The target is the S4 RNA-binding domain of tyrosine--tRNA ligase from Nitrobacter winogradskyi, and the binder is an antibody Fv.

Target sequence: AGVLALFVKAGLVASNGEARRQIKGGGLRVNDVAVADDKMVLTPDHLTPEGVIKLSMGKKRHVLLRPA

Starting design: VH: EVQLEESGPELVRPGTSVKISCKASGYTFTDYKIGWVKQRPGHGFEWIGDIIIGLGFTTNNEKFRGKAILTADTSSSTAYMQLSSLTSEDSAVYFCARRDDDTGALDYWGQGTSVTVSS VL: DIVLTQAAFSNPVTLGASASISCRSSKSLSYGDSPPRLYWYLQKPGQSPQLLIYQASNRYSGAPDRFSGSGSGTDFTLRISRVEAEDVGVYYCAQGNEKPTTFGGGTKLEIK

Predicted starting complex, target first:
Amino acid sequence: AGVLALFVKAGLVASNGEARRQIKGGGLRVNDVAVADDKMVLTPDHLTPEGVIKLSMGKKRHVLLRPA
Amino acid sequence: EVQLEESGPELVRPGTSVKISCKASGYTFTDYKIGWVKQRPGHGFEWIGDIIIGLGFTTNNEKFRGKAILTADTSSSTAYMQLSSLTSEDSAVYFCARRDDDTGALDYWGQGTSVTVSS
Amino acid sequence: DIVLTQAAFSNPVTLGASASISCRSSKSLSYGDSPPRLYWYLQKPGQSPQLLIYQASNRYSGAPDRFSGSGSGTDFTLRISRVEAEDVGVYYCAQGNEKPTTFGGGTKLEIK
């Protein structure tokens, strides 16, 4: 799954455009690592040992994604 | 016209599990999220979680992690919520609702499923 | 978690009069120039909730034009002009600014 779609569907940004602007400013993180590439694709290797992917916008907004 | 039809009322014993279904029609199922909400008298509404059907992820209220498991079957356009280890605190009306990504709003709601846990 | 506070009852209103329902958030719902993620729902007796207002001030297309929303930061208001008998029910605000998303306790509209 593409990083832009995940941040939109998680409700952290309203659009792919907002997601790209946030990436450019260093505002988005996956598992506490800043996203540098708006074409990043998340894979099962991104799951933490707790079985989640943590998405962050800034330092205060976080969402945990769990596989359905 | 968008419709969400939930399964019927459940009267169950403590310690058991139930699985509530939410059949969607009138829109492209994989394009939207389905959220689940609990309503009890005196406790208002509590968000349980959303399932992101097209991407295969859930977002969950940590209060309900371990209690509620959200799944979906895209071939039948049906979302499910399984509640486990039922206690009297789980007696409530449970709604599924479609969440619009653009607005973040729950724009269409199922009719609600009453779950009564009685000893 | 963000707590949304509503009075349990509105002041009773006469049919045809205006009513206002308040929602106060424990944290500001402002973030940059994004619209506040605050929503209003009506649950009529025996029915499922229905969406009235999204993002603080946008009327949902299925809601009567008598409903309007306003507010920013921590204070939000739903206004009903020309209250009708069908408007009876419990009005809930909800926020999507942070997870877990949360709801206010609901305000029951009373007609005198």

The site spans helical residues A5, L6, K9, A10 and R21, strand residues I53, R61 and V63 to P67, and loop residues A1, G11 to A14 and A68. Binder residues are marked VH or VL, and unmarked residues are the target's. Numbering is sequential along each chain, not by an antibody scheme. All structures and binding effects come from computation, not measurement.

## Candidate 1

Q: VH I52 in CDR-H2 rests against K9, and VL R37 in CDR-L1 hydrogen-bonds to the G11 backbone. What is your call on VH I52Y with VL R37N: keep, cut or indifferent?

A: Cut; predicted binding worsens sharply, and no reliable pose emerges. Tyrosine may crowd the helix, or asparagine may fall short of G11.

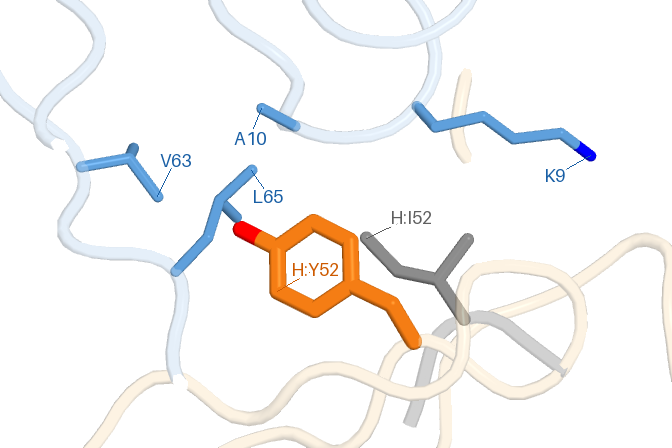
VH I52Y beside K9, A10, V63 and L65, with the old side chain gray, the new one orange and target residues blue. Throughout, dashed lines are the polar contacts of just the one model drawn; the text counts only contacts that most of the models share.

## Candidate 2

Q: VH I51 touches A68, while VH D101 in CDR-H3 lies against K9 and forms a salt bridge with it. Does VH I51M with VH D101N gain or lose affinity?

A: It loses predicted affinity. Methionine still meets A68, but asparagine only grazes K9, and VH T58 and VL K99 shed contacts. Losing the charge pair may contribute.

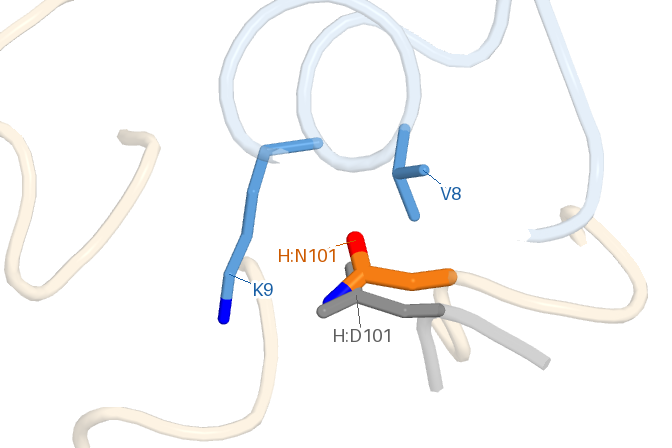
VH D101N near V8 and K9.

## Candidate 3

Q: VH T59 contacts V63, and VH D101 pairs with K9. Does VH T59L with VH D101Q outperform the working design?

A: No, it is predicted to underperform. Leucine reaches A10, V63 and L65, and glutamine hydrogen-bonds to K9, but VL K99 leaves V63. The added nonpolar contact may not repay the lost salt bridge.

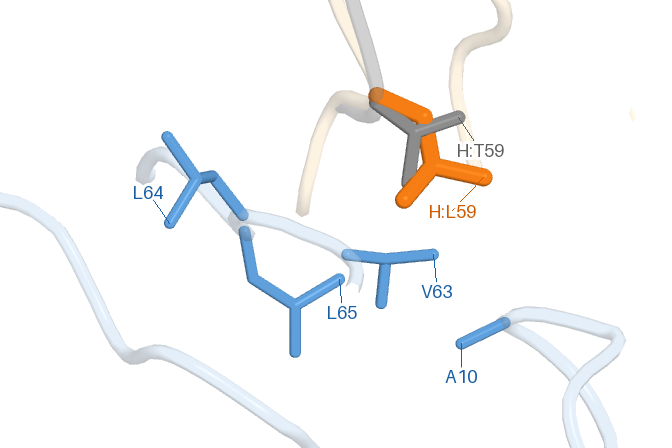
VH T59L with A10, V63, L64 and L65.

## Candidate 4

Q: VH G56 and VH T58 make backbone hydrogen bonds with A68 and R66 respectively, and the threonine also touches A68. Keep, cut or indifferent on VH G56A with VH T58S?

A: Cut; modelled binding worsens. Both backbone bonds survive, but serine loses the A68 contact and VH E62 loses its salt bridge to R66. Threonine's methyl group may help seat the loop.

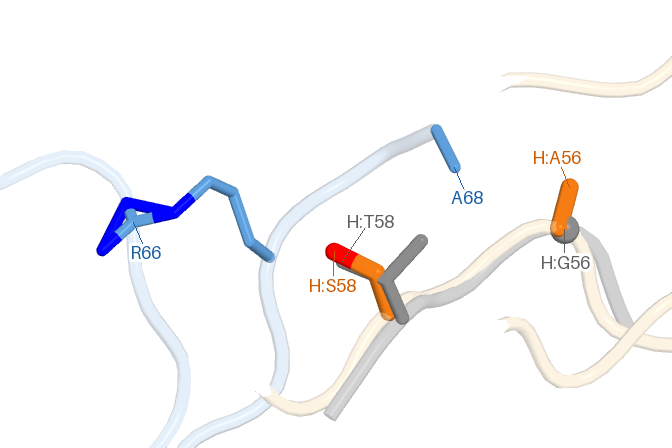
VH T58S and VH G56A beside R66 and A68.

## Candidate 5

Q: VH G56 bonds to the A68 backbone, and VL N97 in CDR-L3 only brushes R61. Is affinity gained or lost with VH G56R and VL N97F?

A: Neither, by prediction. The backbone bond persists and phenylalanine stays marginal to R61, so the larger side chains apparently find little to grip.

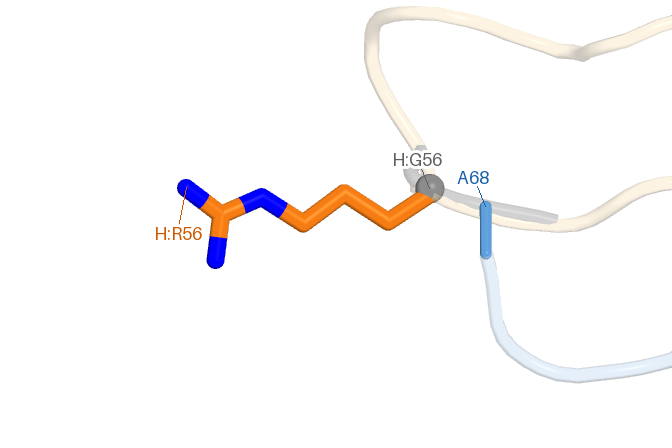
VH G56R next to A68.

## Candidate 6

Q: VH F57 nestles among L6, I53, L65, R66 and P67, next to VH G56 and its bond to A68. Does VH G56Y with VH F57W beat the working design?

A: No, predicted binding is far weaker. Tyrosine retains the backbone bond, tryptophan adds L47 to the existing contacts, and VH L55 reaches A1, while VL K99 loses V63. These contacts hardly explain the drop, though tryptophan may be too bulky here.

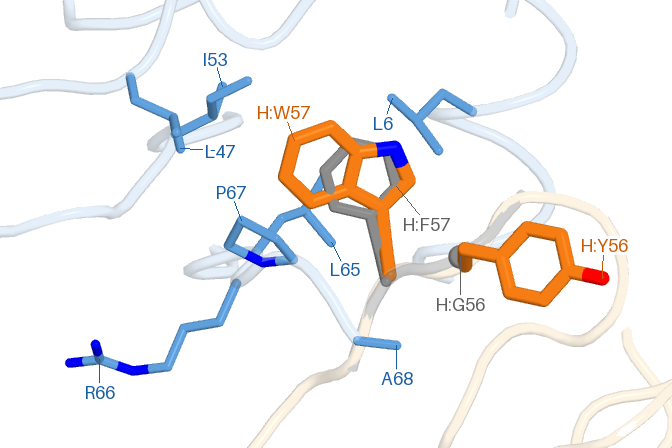
VH F57W and VH G56Y among L6, L47, I53, L65, R66, P67 and A68.

## Candidate 7

Q: VL Y31 in CDR-L1 lies against M57 and R61. VL K99 in CDR-L3 touches V63 and hydrogen-bonds to the A10 backbone. What is your call on VL Y31F with VL K99V?

A: Keep; predicted binding improves, and both substitutions enter the working design. Phenylalanine shifts to L12 and V13, valine retains V63 without the hydrogen bond, and VH K33 now leans on K9. Less polar side chains plausibly suit this nonpolar patch, though neither is tested alone.

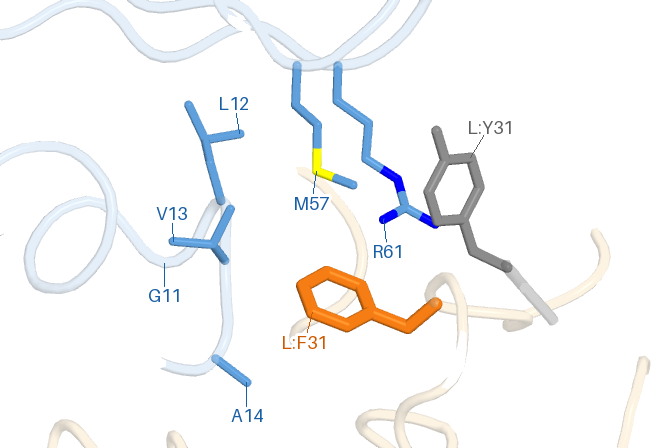
VL Y31F with G11 to A14, M57 and R61.

## Candidate 8

Q: VH F57 sits against L6, I53 and L65 to P67, and VH D101 pairs with K9. Does VH F57K with VH D101E gain or lose affinity?

A: It loses a great deal of predicted affinity, with no dependable pose. Glutamate preserves the negative charge, so the likelier cause is a charged lysine in a largely hydrophobic pocket.

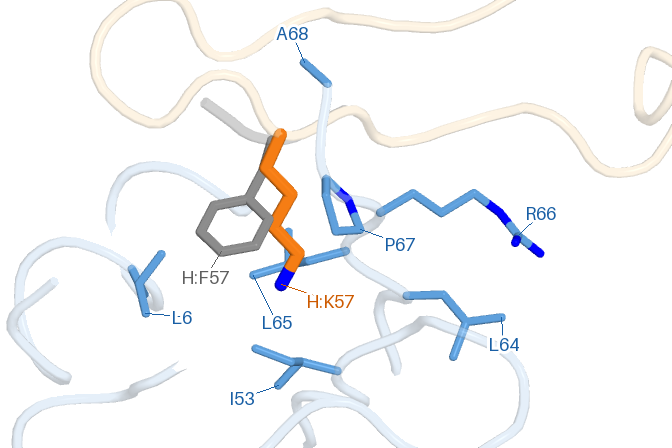
VH F57K, overlaid on the working design's pose, near L6, I53 and L64 to A68.

## Candidate 9

Q: VH L55 covers L6 and K9, and VH F57 occupies the neighboring pocket. Does VH L55M with VH F57Q outperform the working design?

A: No, it is predicted to do far worse, and its placement is uncertain. Methionine stays nonpolar, so suspicion falls mainly on trading the aromatic ring for a polar amide.

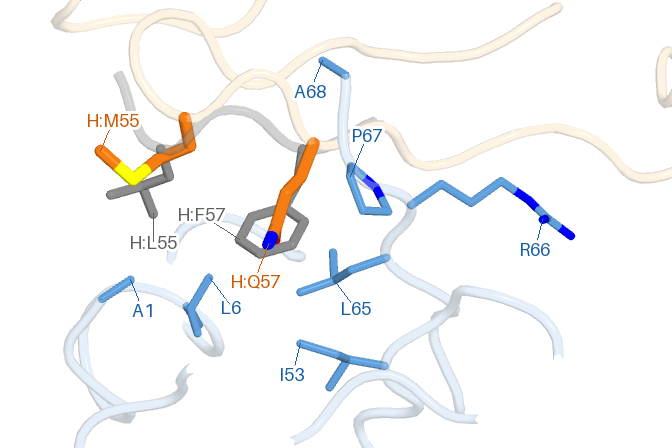
VH F57Q and VH L55M, overlaid on the working design's pose, near A1, L6, I53 and L65 to A68.

## Candidate 10

Q: VH T58 bonds to the R66 backbone and touches A68, while VH T59 meets V63. Keep, cut or indifferent on VH T58W with VH T59I?

A: Keep; computed binding improves, and both substitutions carry forward. Tryptophan retains the old contacts, lies along R66 and hydrogen-bonds to the P67 backbone. Isoleucine spans A10, V63 and L65, and framework residue VH N60 now touches and hydrogen-bonds to R66. Fuller coverage of the strand probably helps, but the credit cannot be divided.

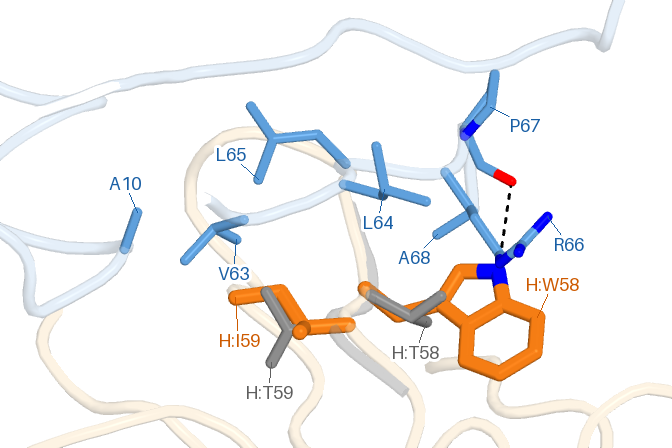
VH T58W and VH T59I with A10 and V63 to A68.

## Candidate 11

Q: VH Y32 in CDR-H1 skims K9, and VH I59 contacts A10, V63 and L65. Is affinity gained or lost with VH Y32K and VH I59V?

A: Neither, in the model. Lysine stays peripheral and valine touches only V63, suggesting that isoleucine's extra reach is not essential.

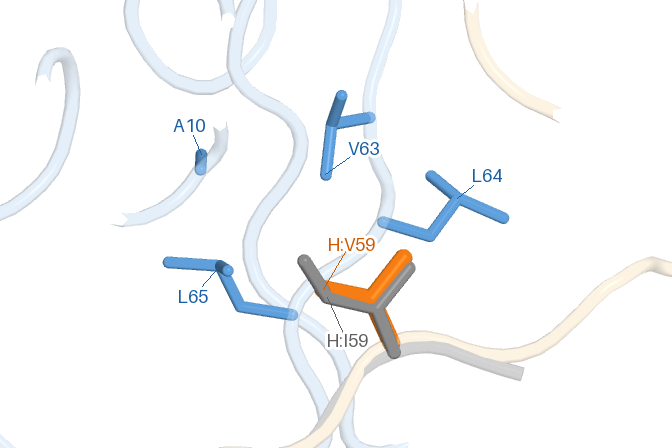
VH I59V with A10, V63, L64 and L65.

## Candidate 12

Q: VH I51 meets A68, and VL R37 now only grazes G11 and A14. Does VH I51M with VL R37E beat the working design?

A: No, it is predicted to underperform. Methionine retains A68, glutamate makes no stable contact, and VL F31 picks up M57. The contacts leave the loss unexplained, although VH I51M also appears in the weaker candidate 2.

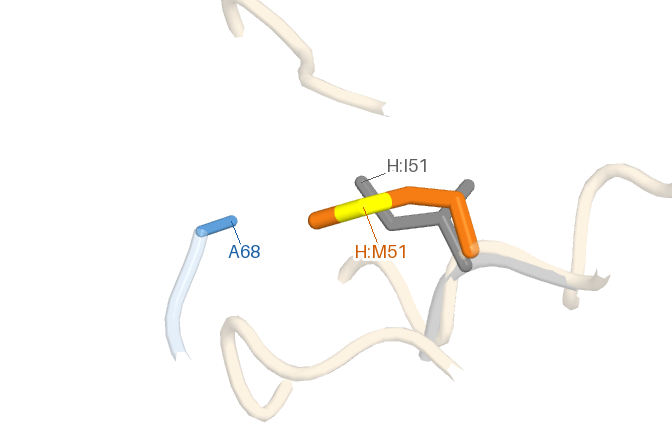
VH I51M beside A68.

## Candidate 13

Q: VH I52 and VH D101 both press on K9, the aspartate adding a salt bridge. What is your call on VH I52V with VH D101Y?

A: Cut; predicted binding worsens. Both new residues touch K9, but the salt bridge disappears, as does the backbone hydrogen bond from VH D31. A looser hold on K9 is a plausible cause.

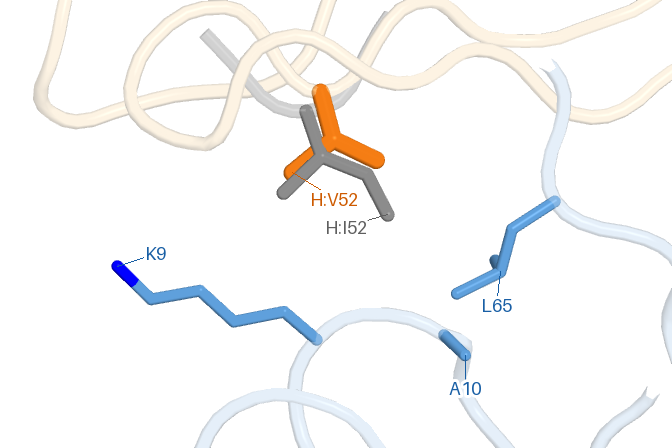
VH I52V near K9, A10 and L65.

## Candidate 14

Q: VH D31 and VH G56 use their backbones to bond to K9 and A68 respectively. Does VH D31G with VH G56Y gain or lose affinity?

A: Neither gain nor loss is predicted. Both bonds remain, as they need no particular side chain. Tolerance of VH G56Y here points to VH F57W as the likelier problem in candidate 6.

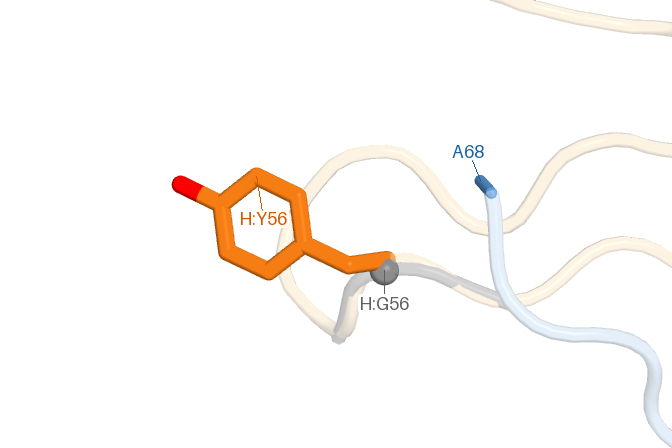
VH G56Y next to A68.

## Candidate 15

Q: VH K33 hydrogen-bonds to the K9 backbone, and VH W58 engages R66, P67 and A68. Does VH K33L with VH W58I outperform the working design?

A: No, they are predicted to perform alike. Leucine rests on K9, and isoleucine retains the R66 backbone bond and the A68 contact. The P67 hydrogen bond goes, and VH F57 and VH N60 lose packing against P67 and R66 respectively. New nonpolar contact at K9 may offset these losses.

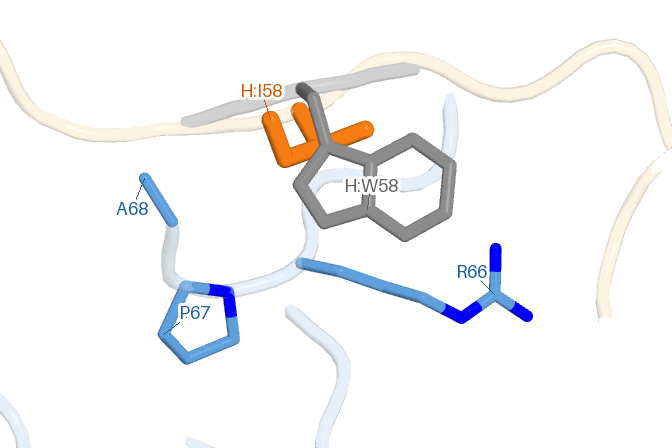
VH W58I with R66, P67 and A68.

## Candidate 16

Q: VH D101 forms its salt bridge with K9, and VL N97 sits at the fringe of R61. Keep, cut or indifferent on VH D101L with VL N97D?

A: Indifferent; modelled binding is flat. Leucine touches K9 without a charge pair, and the new aspartate forms a salt bridge with R61. VH D31 loses its bond to K9, and VL F31 trades R61 for G11. One salt bridge may compensate for the other.

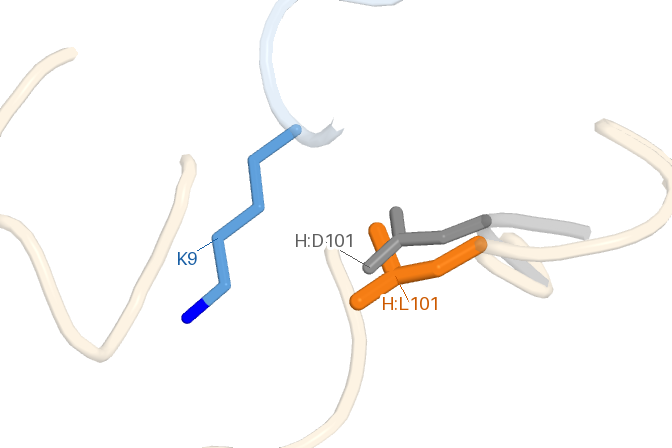
VH D101L beside K9.

## What the target wants

The best design is candidate 10, which carries VH T58W, VH T59I, VL Y31F and VL K99V. It is predicted to bind far better than the starting design, with a confidently modelled interface.

Final design: VH: EVQLEESGPELVRPGTSVKISCKASGYTFTDYKIGWVKQRPGHGFEWIGDIIIGLGFWINNEKFRGKAILTADTSSSTAYMQLSSLTSEDSAVYFCARRDDDTGALDYWGQGTSVTVSS VL: DIVLTQAAFSNPVTLGASASISCRSSKSLSFGDSPPRLYWYLQKPGQSPQLLIYQASNRYSGAPDRFSGSGSGTDFTLRISRVEAEDVGVYYCAQGNEVPTTFGGGTKLEIK

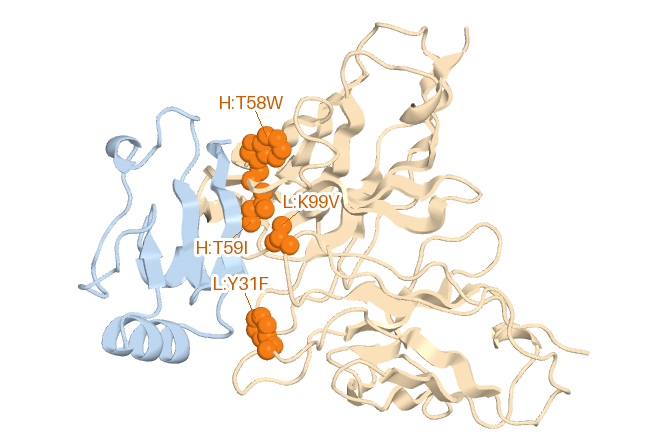
The final complex, with the target pale blue, the binder pale orange and side chains that differ from the start as orange spheres.

Because substitutions come in pairs, lessons about single positions are inferences. The predictions favor a hydrophobic CDR-H2, with VH F57 in the pocket around L6, I53 and L65, VH L55 and VH I52 against the helix, and VH I51 beside A68. Backbone bonds from VH positions 56 and 58 hold the target's C-terminal end. Position 56 tolerates large side chains, position 58 suits tryptophan or isoleucine, and position 59 suits isoleucine or valine.

At K9, the predictions favor keeping the acidic VH D101, whose replacement breaks even only alongside a new salt bridge to R61. They also favor the nonpolar pair VL F31 and VL V99, with the ring ending up against V13, A14 and R61.

Above all, they argue against charged, polar or oversized residues at VH position 57. VH I51M, either tested replacement of VH I52 or VL R37, and VH G56A with VH T58S also appear only in candidates with weaker predicted binding.